# Minibinder design review: a Serratia LprI family protein

The target is a lysozyme inhibitor LprI family protein from Serratia, or possibly one domain of it.

Target sequence: MKRSSVPLTILCSSTLFLGAWFITSGKAISEINADKNIAITVSTNGDPLSECYHATEGESRIAIAKCLQDELDAAEKGLIITYSKVMEGIKSTHSAGADAALKSLQLSQKAFESFRDAECQRVDDAAFGGSGGSDFKQACKVRLTRWRIDELRNN

Starting minibinder: SDSRLRARFIRATLRIVRKQRDDPELLEAFMSLLNAANLSPEEYRELYGEAPDVIEAYERSRQ

All structures and binding outcomes here are predicted by computation, and none has been measured.

## Ser1Met and Leu33Ile

The candidate with Ser1Met and Leu33Ile is a far better predicted binder than the starting design. Ser1, at the binder's N-terminus, has no lasting contact, whereas Met1 rests against target Gln106, which binder Arg6 stops touching. In the second helix, Ile33 meets the same target residues as leucine: Tyr83, Ser84 and Met87. Added nonpolar surface or a closer fit may explain the gain. This candidate becomes the parent sequence.

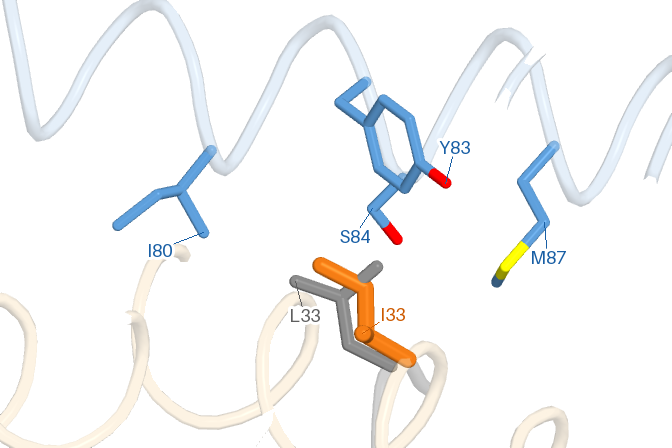
Leu33Ile beside target Ile80, Tyr83, Ser84 and Met87, with the old side chain gray, the new one orange and target residues blue. Dashes in these pictures mark polar contacts in a single prediction; some don't hold up in repeat predictions, and the text doesn't count them.

## Ser32Arg and Ala37Ser

Together, Ser32Arg and Ala37Ser are computed to be unfavorable. In the second helix, Ser32 only grazes target Ser84, Met87 and Glu88, while arginine lies against Glu88 and forms a salt bridge. Position 37 makes no stable contact either way. The contacts do not explain the decline, though serine is a weaker helix former than alanine. The parent sequence stays.

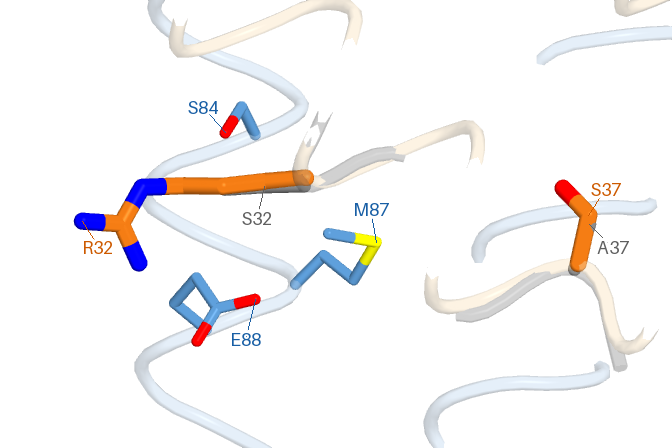
Ser32Arg and Ala37Ser, with target Ser84, Met87 and Glu88.

## Ala12Ser and Thr13Ile

Ala12Ser with Thr13Ile, both in the first helix, gives a better predicted binder. Ser12 adds a hydrogen bond to target Glu113 where alanine had no steady partner. Ile13 keeps threonine's contact with target Ile80, and a fully nonpolar side chain plausibly suits that neighbor better. Binder Arg6 and Phe9 also gain contact with target Gln106, while binder Asp23 stops packing against target Lys77. Both edits enter the parent sequence.

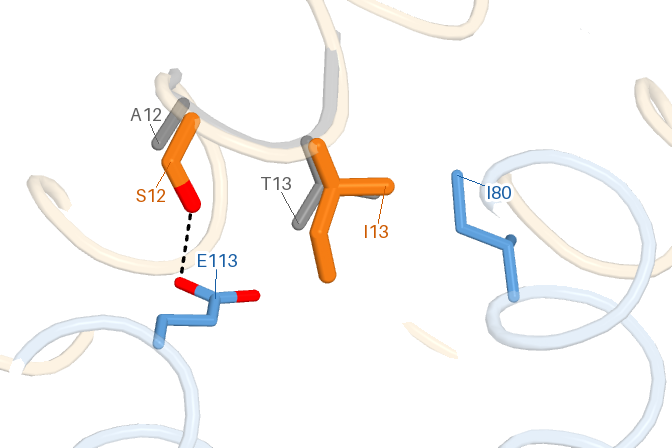
Thr13Ile and Ala12Ser, with target Ile80 and Glu113.

## Gln20Val and Glu25Lys

With Gln20Val and Glu25Lys, the candidate is a far poorer predicted binder and has no reliable docked position. In the parent sequence, loop residue Gln20 hydrogen-bonds to the backbone of target Asp73 and lies against Asp73 and Lys77. Glu25, in the second helix, touches target Ile81 and pairs with Lys85. Valine has no side-chain hydrogen-bond donor, and lysine would bring like charges together, so either edit could be responsible.

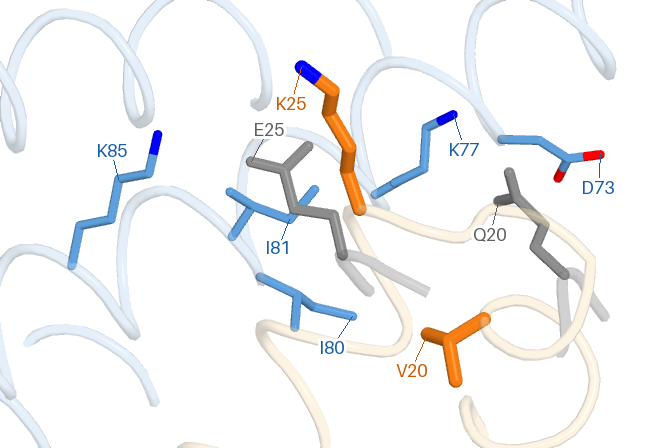
Glu25Lys and Gln20Val laid onto the parent's pose, with target Asp73, Lys77, Ile81 and Lys85.

## Gln20Asn and Ser32Ala

The pair Gln20Asn and Ser32Ala is computed to be unfavorable. Asn20 still touches target Lys77 but loses both the hydrogen bond and the packing with Asp73. Ala32 skims the same target residues as serine. The likelier cause is that asparagine, one carbon shorter than glutamine, cannot reach the target backbone.

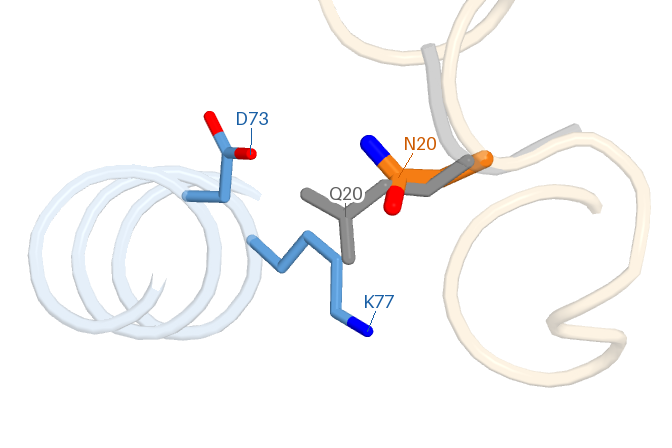
Gln20Asn, with target Asp73 and Lys77.

## Met1Arg and Lys19Glu

Met1Arg and Lys19Glu make a much poorer predicted binder. Met1 by now only brushes target Lys103, and arginine finds no steady partner. Lys19, in the first helix, forms a salt bridge with target Asp73, whereas glutamate puts a negative charge beside it. That repulsion is the most plausible cause. Binder Ser12 also loses its hydrogen bond to target Glu113, although binder Asp23 regains packing against target Lys77.

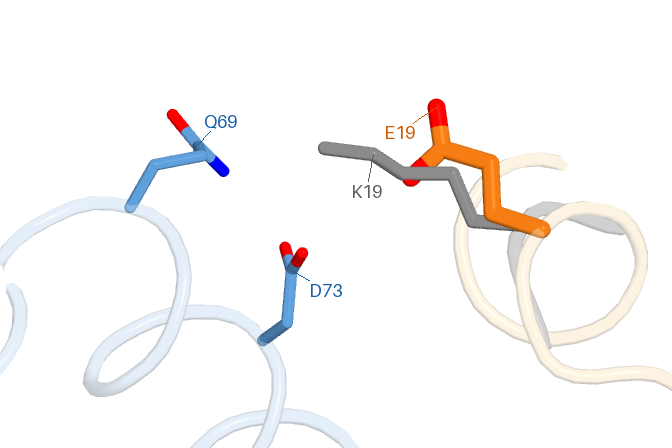
Lys19Glu, with target Gln69 and Asp73.

## Glu25Pro and Ala29Gly

Combining Glu25Pro with Ala29Gly is computed to be strongly unfavorable, and the binder's placement becomes uncertain. Proline cannot make glutamate's salt bridge to target Lys85, and glycine lacks the methyl group that Ala29 sets against target Ile80 and Ile81. Both residues can also destabilize a helix, so the second helix itself may suffer.

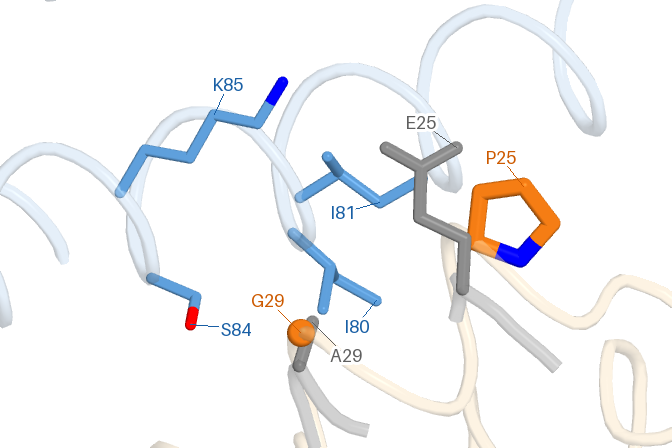
Ala29Gly and Glu25Pro laid onto the parent's pose, with target Ile80, Ile81, Ser84 and Lys85.

## Ile13Leu and Ile16Leu

The candidate carrying Ile13Leu and Ile16Leu is a poorer predicted binder. These first-helix positions keep their partners: both touch target Ile80, and position 16 also touches Glu76. The contacts therefore offer no explanation. Isoleucine branches closer to the backbone than leucine, and that shape may fit better at one or both sites.

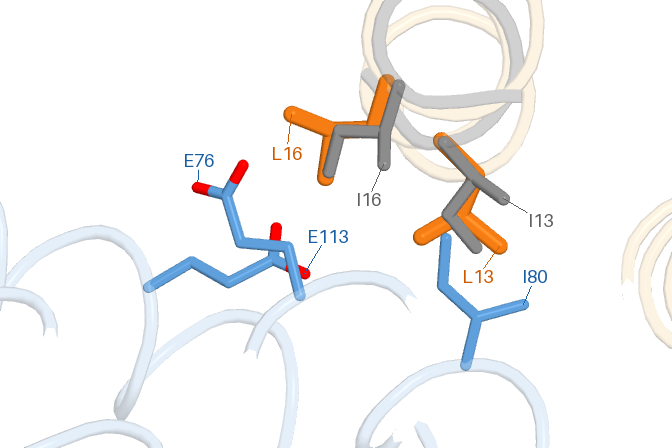
Ile16Leu and Ile13Leu, with target Glu76, Ile80 and Glu113.

## Leu26Ile and Ser32Lys

Leu26Ile paired with Ser32Lys is computed to be unfavorable. In the second helix, Ile26 retains leucine's contacts with target Lys77 and Ile80, and Lys32 reaches target Glu88. However, binder Gln20 no longer packs against target Asp73 or Lys77, and binder Glu25 loses its salt bridge to target Lys85. One of the edits may shift the binder enough to loosen these contacts.

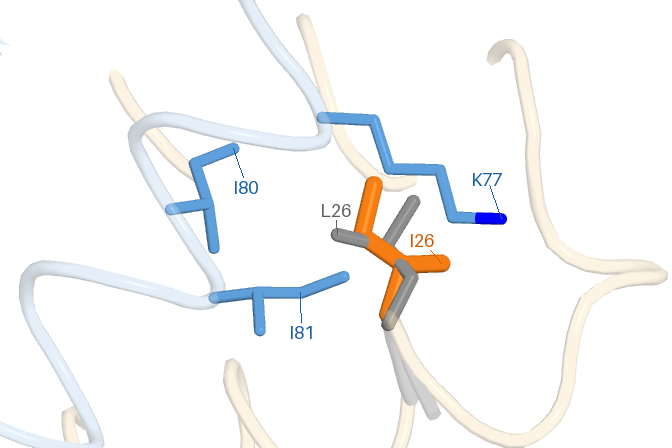
Leu26Ile, with target Lys77, Ile80 and Ile81.

## Arg8Gln and Glu25Met

A candidate with Arg8Gln and Glu25Met is a poorer predicted binder. Arg8, in the first helix, has only a glancing contact with target Lys110, which glutamine gives up. Met25 preserves the packing against target Ile81 but cannot pair with Lys85. Losing that salt bridge probably matters most, and renewed packing between binder Asp23 and target Lys77 does not compensate.

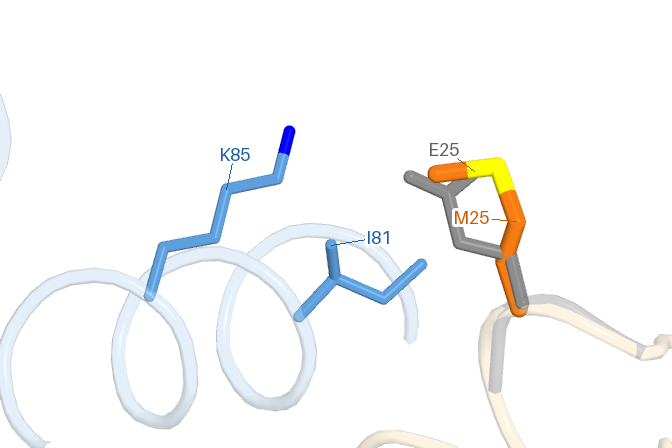
Glu25Met, with target Ile81 and Lys85.

## Met1Arg and Leu26Gly

Met1Arg together with Leu26Gly is computed to be highly unfavorable, leaving no dependable model of the complex. Glycine removes the whole side chain that covers target Lys77 and Ile80, and it makes the helix more flexible. Arg1 would place a positive charge near target Lys103. Since the earlier Arg1 candidate still docked, Leu26Gly is the stronger suspect.

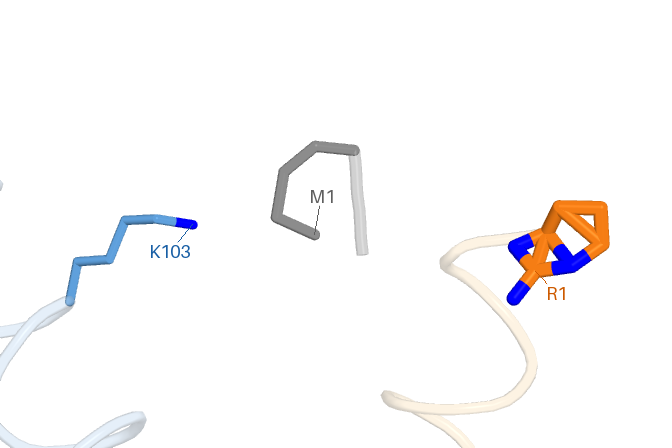
Met1Arg laid onto the parent's pose, with target Lys103.

## Ser12Ala and Lys19Thr

Ser12Ala and Lys19Thr yield a far poorer predicted binder with no well-defined pose. The edits remove two polar links from the first helix, the hydrogen bond to target Glu113 and the salt bridge to target Asp73. Earlier designs docked with Ala12, which points toward the short, uncharged threonine as the larger problem, though it is not tested alone.

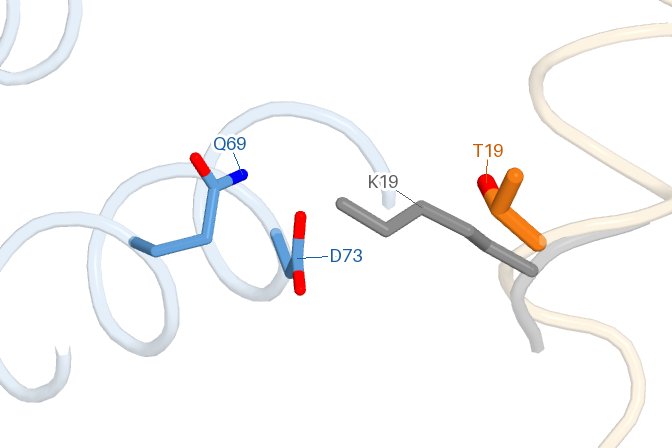
Lys19Thr laid onto the parent's pose, with target Gln69 and Asp73.

## Glu25Gln and Leu26Ala

The neighboring edits Glu25Gln and Leu26Ala are computed to be very unfavorable, and the binder cannot be placed with confidence. Glutamine keeps glutamate's size but lacks the charge that pairs with target Lys85. Alanine is probably too small to cover target Lys77 and Ile80. The Met25 candidate docked without the salt bridge, so the missing leucine likely contributes heavily.

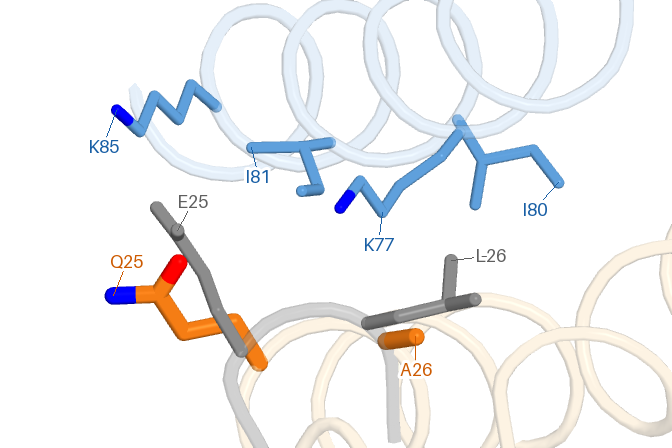
Glu25Gln and Leu26Ala laid onto the parent's pose, with target Lys77, Ile80, Ile81 and Lys85.

## Phe9Leu and Leu26Val

With Phe9Leu and Leu26Val, the design is a poorer predicted binder. In the first helix, Phe9 lies against target Tyr83, Gln106 and Gln109. Leucine keeps both glutamines and adds Lys110 but loses Tyr83. Val26 holds target Lys77 and misses Ile80. Binder Gln20 also loses contact with target Lys77, and the bridge from binder Glu25 to target Lys85 disappears. Both smaller side chains seem to leave nonpolar surface uncovered.

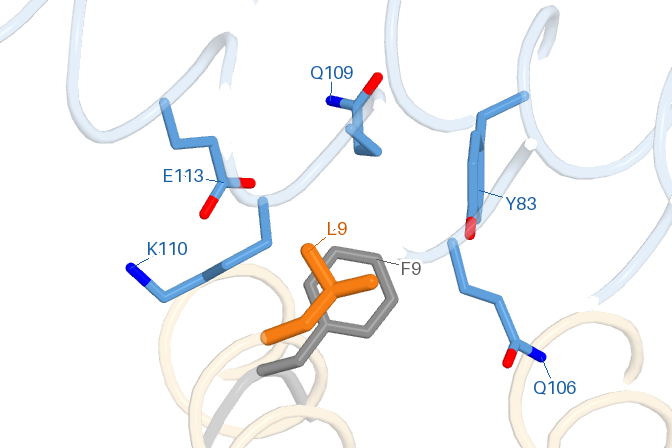
Phe9Leu, with target Tyr83, Gln106, Gln109, Lys110 and Glu113.

## Leu26Phe and Ile33Asn

Leu26Phe plus Ile33Asn gives a much poorer predicted binder, for which no convincing pose emerges. Phenylalanine may be too bulky for leucine's place against target Lys77 and Ile80. Asparagine would put a polar amide where Ile33 meets target Tyr83, Ser84 and Met87, a largely nonpolar patch. The two effects cannot be separated.

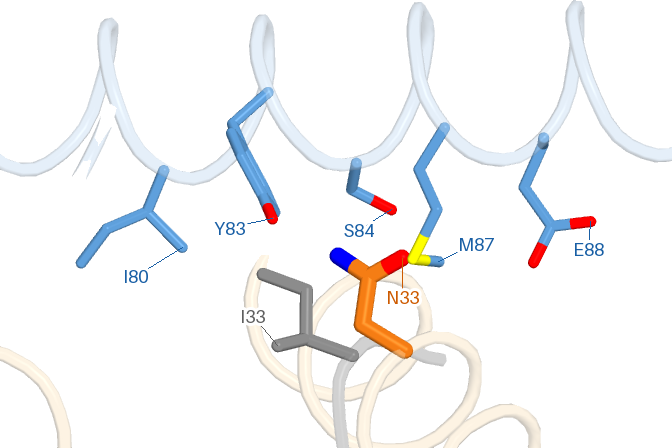
Ile33Asn laid onto the parent's pose, with target Ile80, Tyr83, Ser84 and Met87.

## Lys19Asn and Ala29Gly

The combination of Lys19Asn and Ala29Gly is computed to be strongly unfavorable, and its docking is unresolved. Asparagine cannot replace lysine's salt bridge to target Asp73, while glycine removes the small contact with target Ile80 and Ile81. Both positions have appeared in other steep declines, always alongside a second edit.

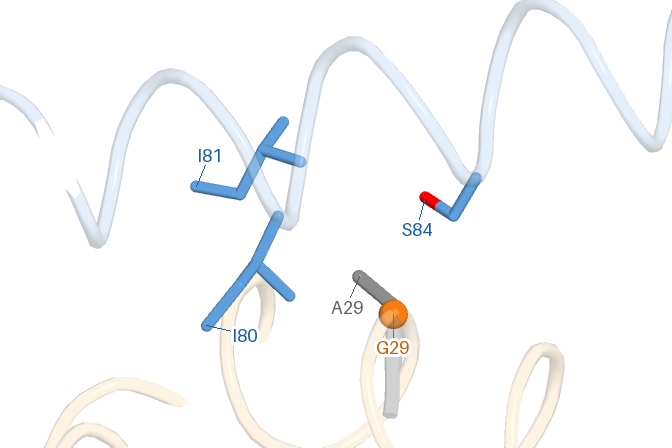
Ala29Gly, with target Ile80, Ile81 and Ser84.

## Leu5Ala and Arg8Glu

Leu5Ala and Arg8Glu produce a better predicted binder. In the parent sequence, Leu5 has no persistent contact and Arg8 just grazes target Lys110. Afterward, Ala5 grazes Lys110 and Glu8 has no steady partner. These small changes in the first helix do not explain the gain. Reversing the charge near Lys110 may help at a distance, or alanine may leave more room. This candidate becomes the parent sequence.

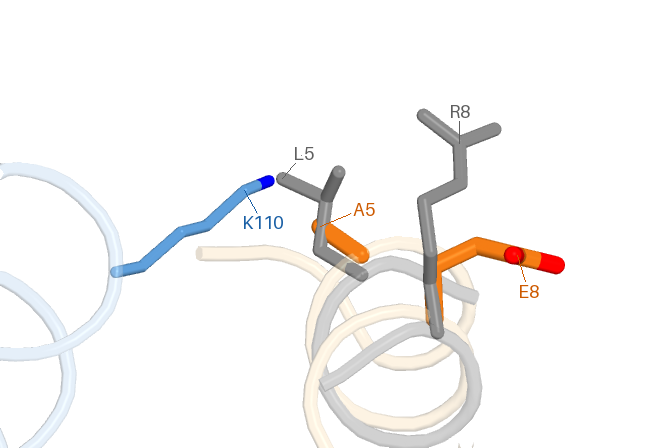
Leu5Ala and Arg8Glu, with target Lys110.

## Ser32Arg and Ala37Ser on the updated parent sequence

Here Ser32Arg and Ala37Ser are again computed to be unfavorable. Arg32 packs against target Glu88 and forms the same salt bridge, and Ser37 stays out of steady contact. This time binder Arg6 loses target Gln106, binder Gln20 loses target Lys77, and binder Glu25 loses its bridge to target Lys85. The new ion pair may come at the expense of the fit elsewhere. The parent sequence stands.

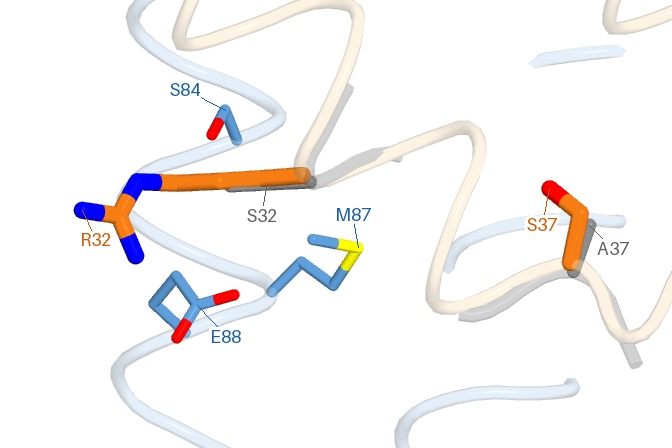
Ser32Arg and Ala37Ser, with target Ser84, Met87 and Glu88.

## The final design

The best design carries Ser1Met, Leu5Ala, Arg8Glu, Ala12Ser, Thr13Ile and Leu33Ile. It is a far better predicted binder than the start, and its interface is modelled with confidence.

Final sequence: MDSRARAEFIRSILRIVRKQRDDPELLEAFMSILNAANLSPEEYRELYGEAPDVIEAYERSRQ

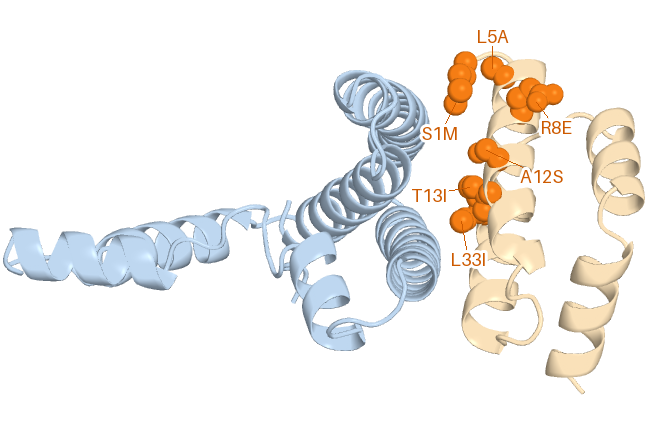
The final complex, with the target pale blue, the binder pale orange and side chains that differ from the start as orange spheres.

## What this target wants from a binder

Because every candidate changes two residues, these preferences are inferred. The predictions favor a closely fitted nonpolar core around target Ile80, made by binder Ile13, Ile16, Leu26 and Ala29. Next to it, binder Ile33 covers target Tyr83 and Met87, Ala36 touches Met87, and the aromatic Phe9 spans Tyr83 and the target surface from Gln106 to Glu113. Binder Met1 ends up against target Gln106, Leu107 and Lys110.

Around the core, they favor a positive side chain at binder position 19 for target Asp73, glutamine at 20 to reach that residue's backbone, and a negative side chain at 25 for target Lys85. Binder Ser12 hydrogen-bonds to target Glu113, and the untested binder Asp23 pairs with target Lys77.

The predictions argue against removing or reversing the charges at 19 and 25, glycine at 26 or 29, and a polar residue at 33. Every candidate that replaces Leu26 is a poorer predicted binder, even with isoleucine. So is every candidate that replaces Ser32, including those with a long, positive side chain that reaches target Glu88.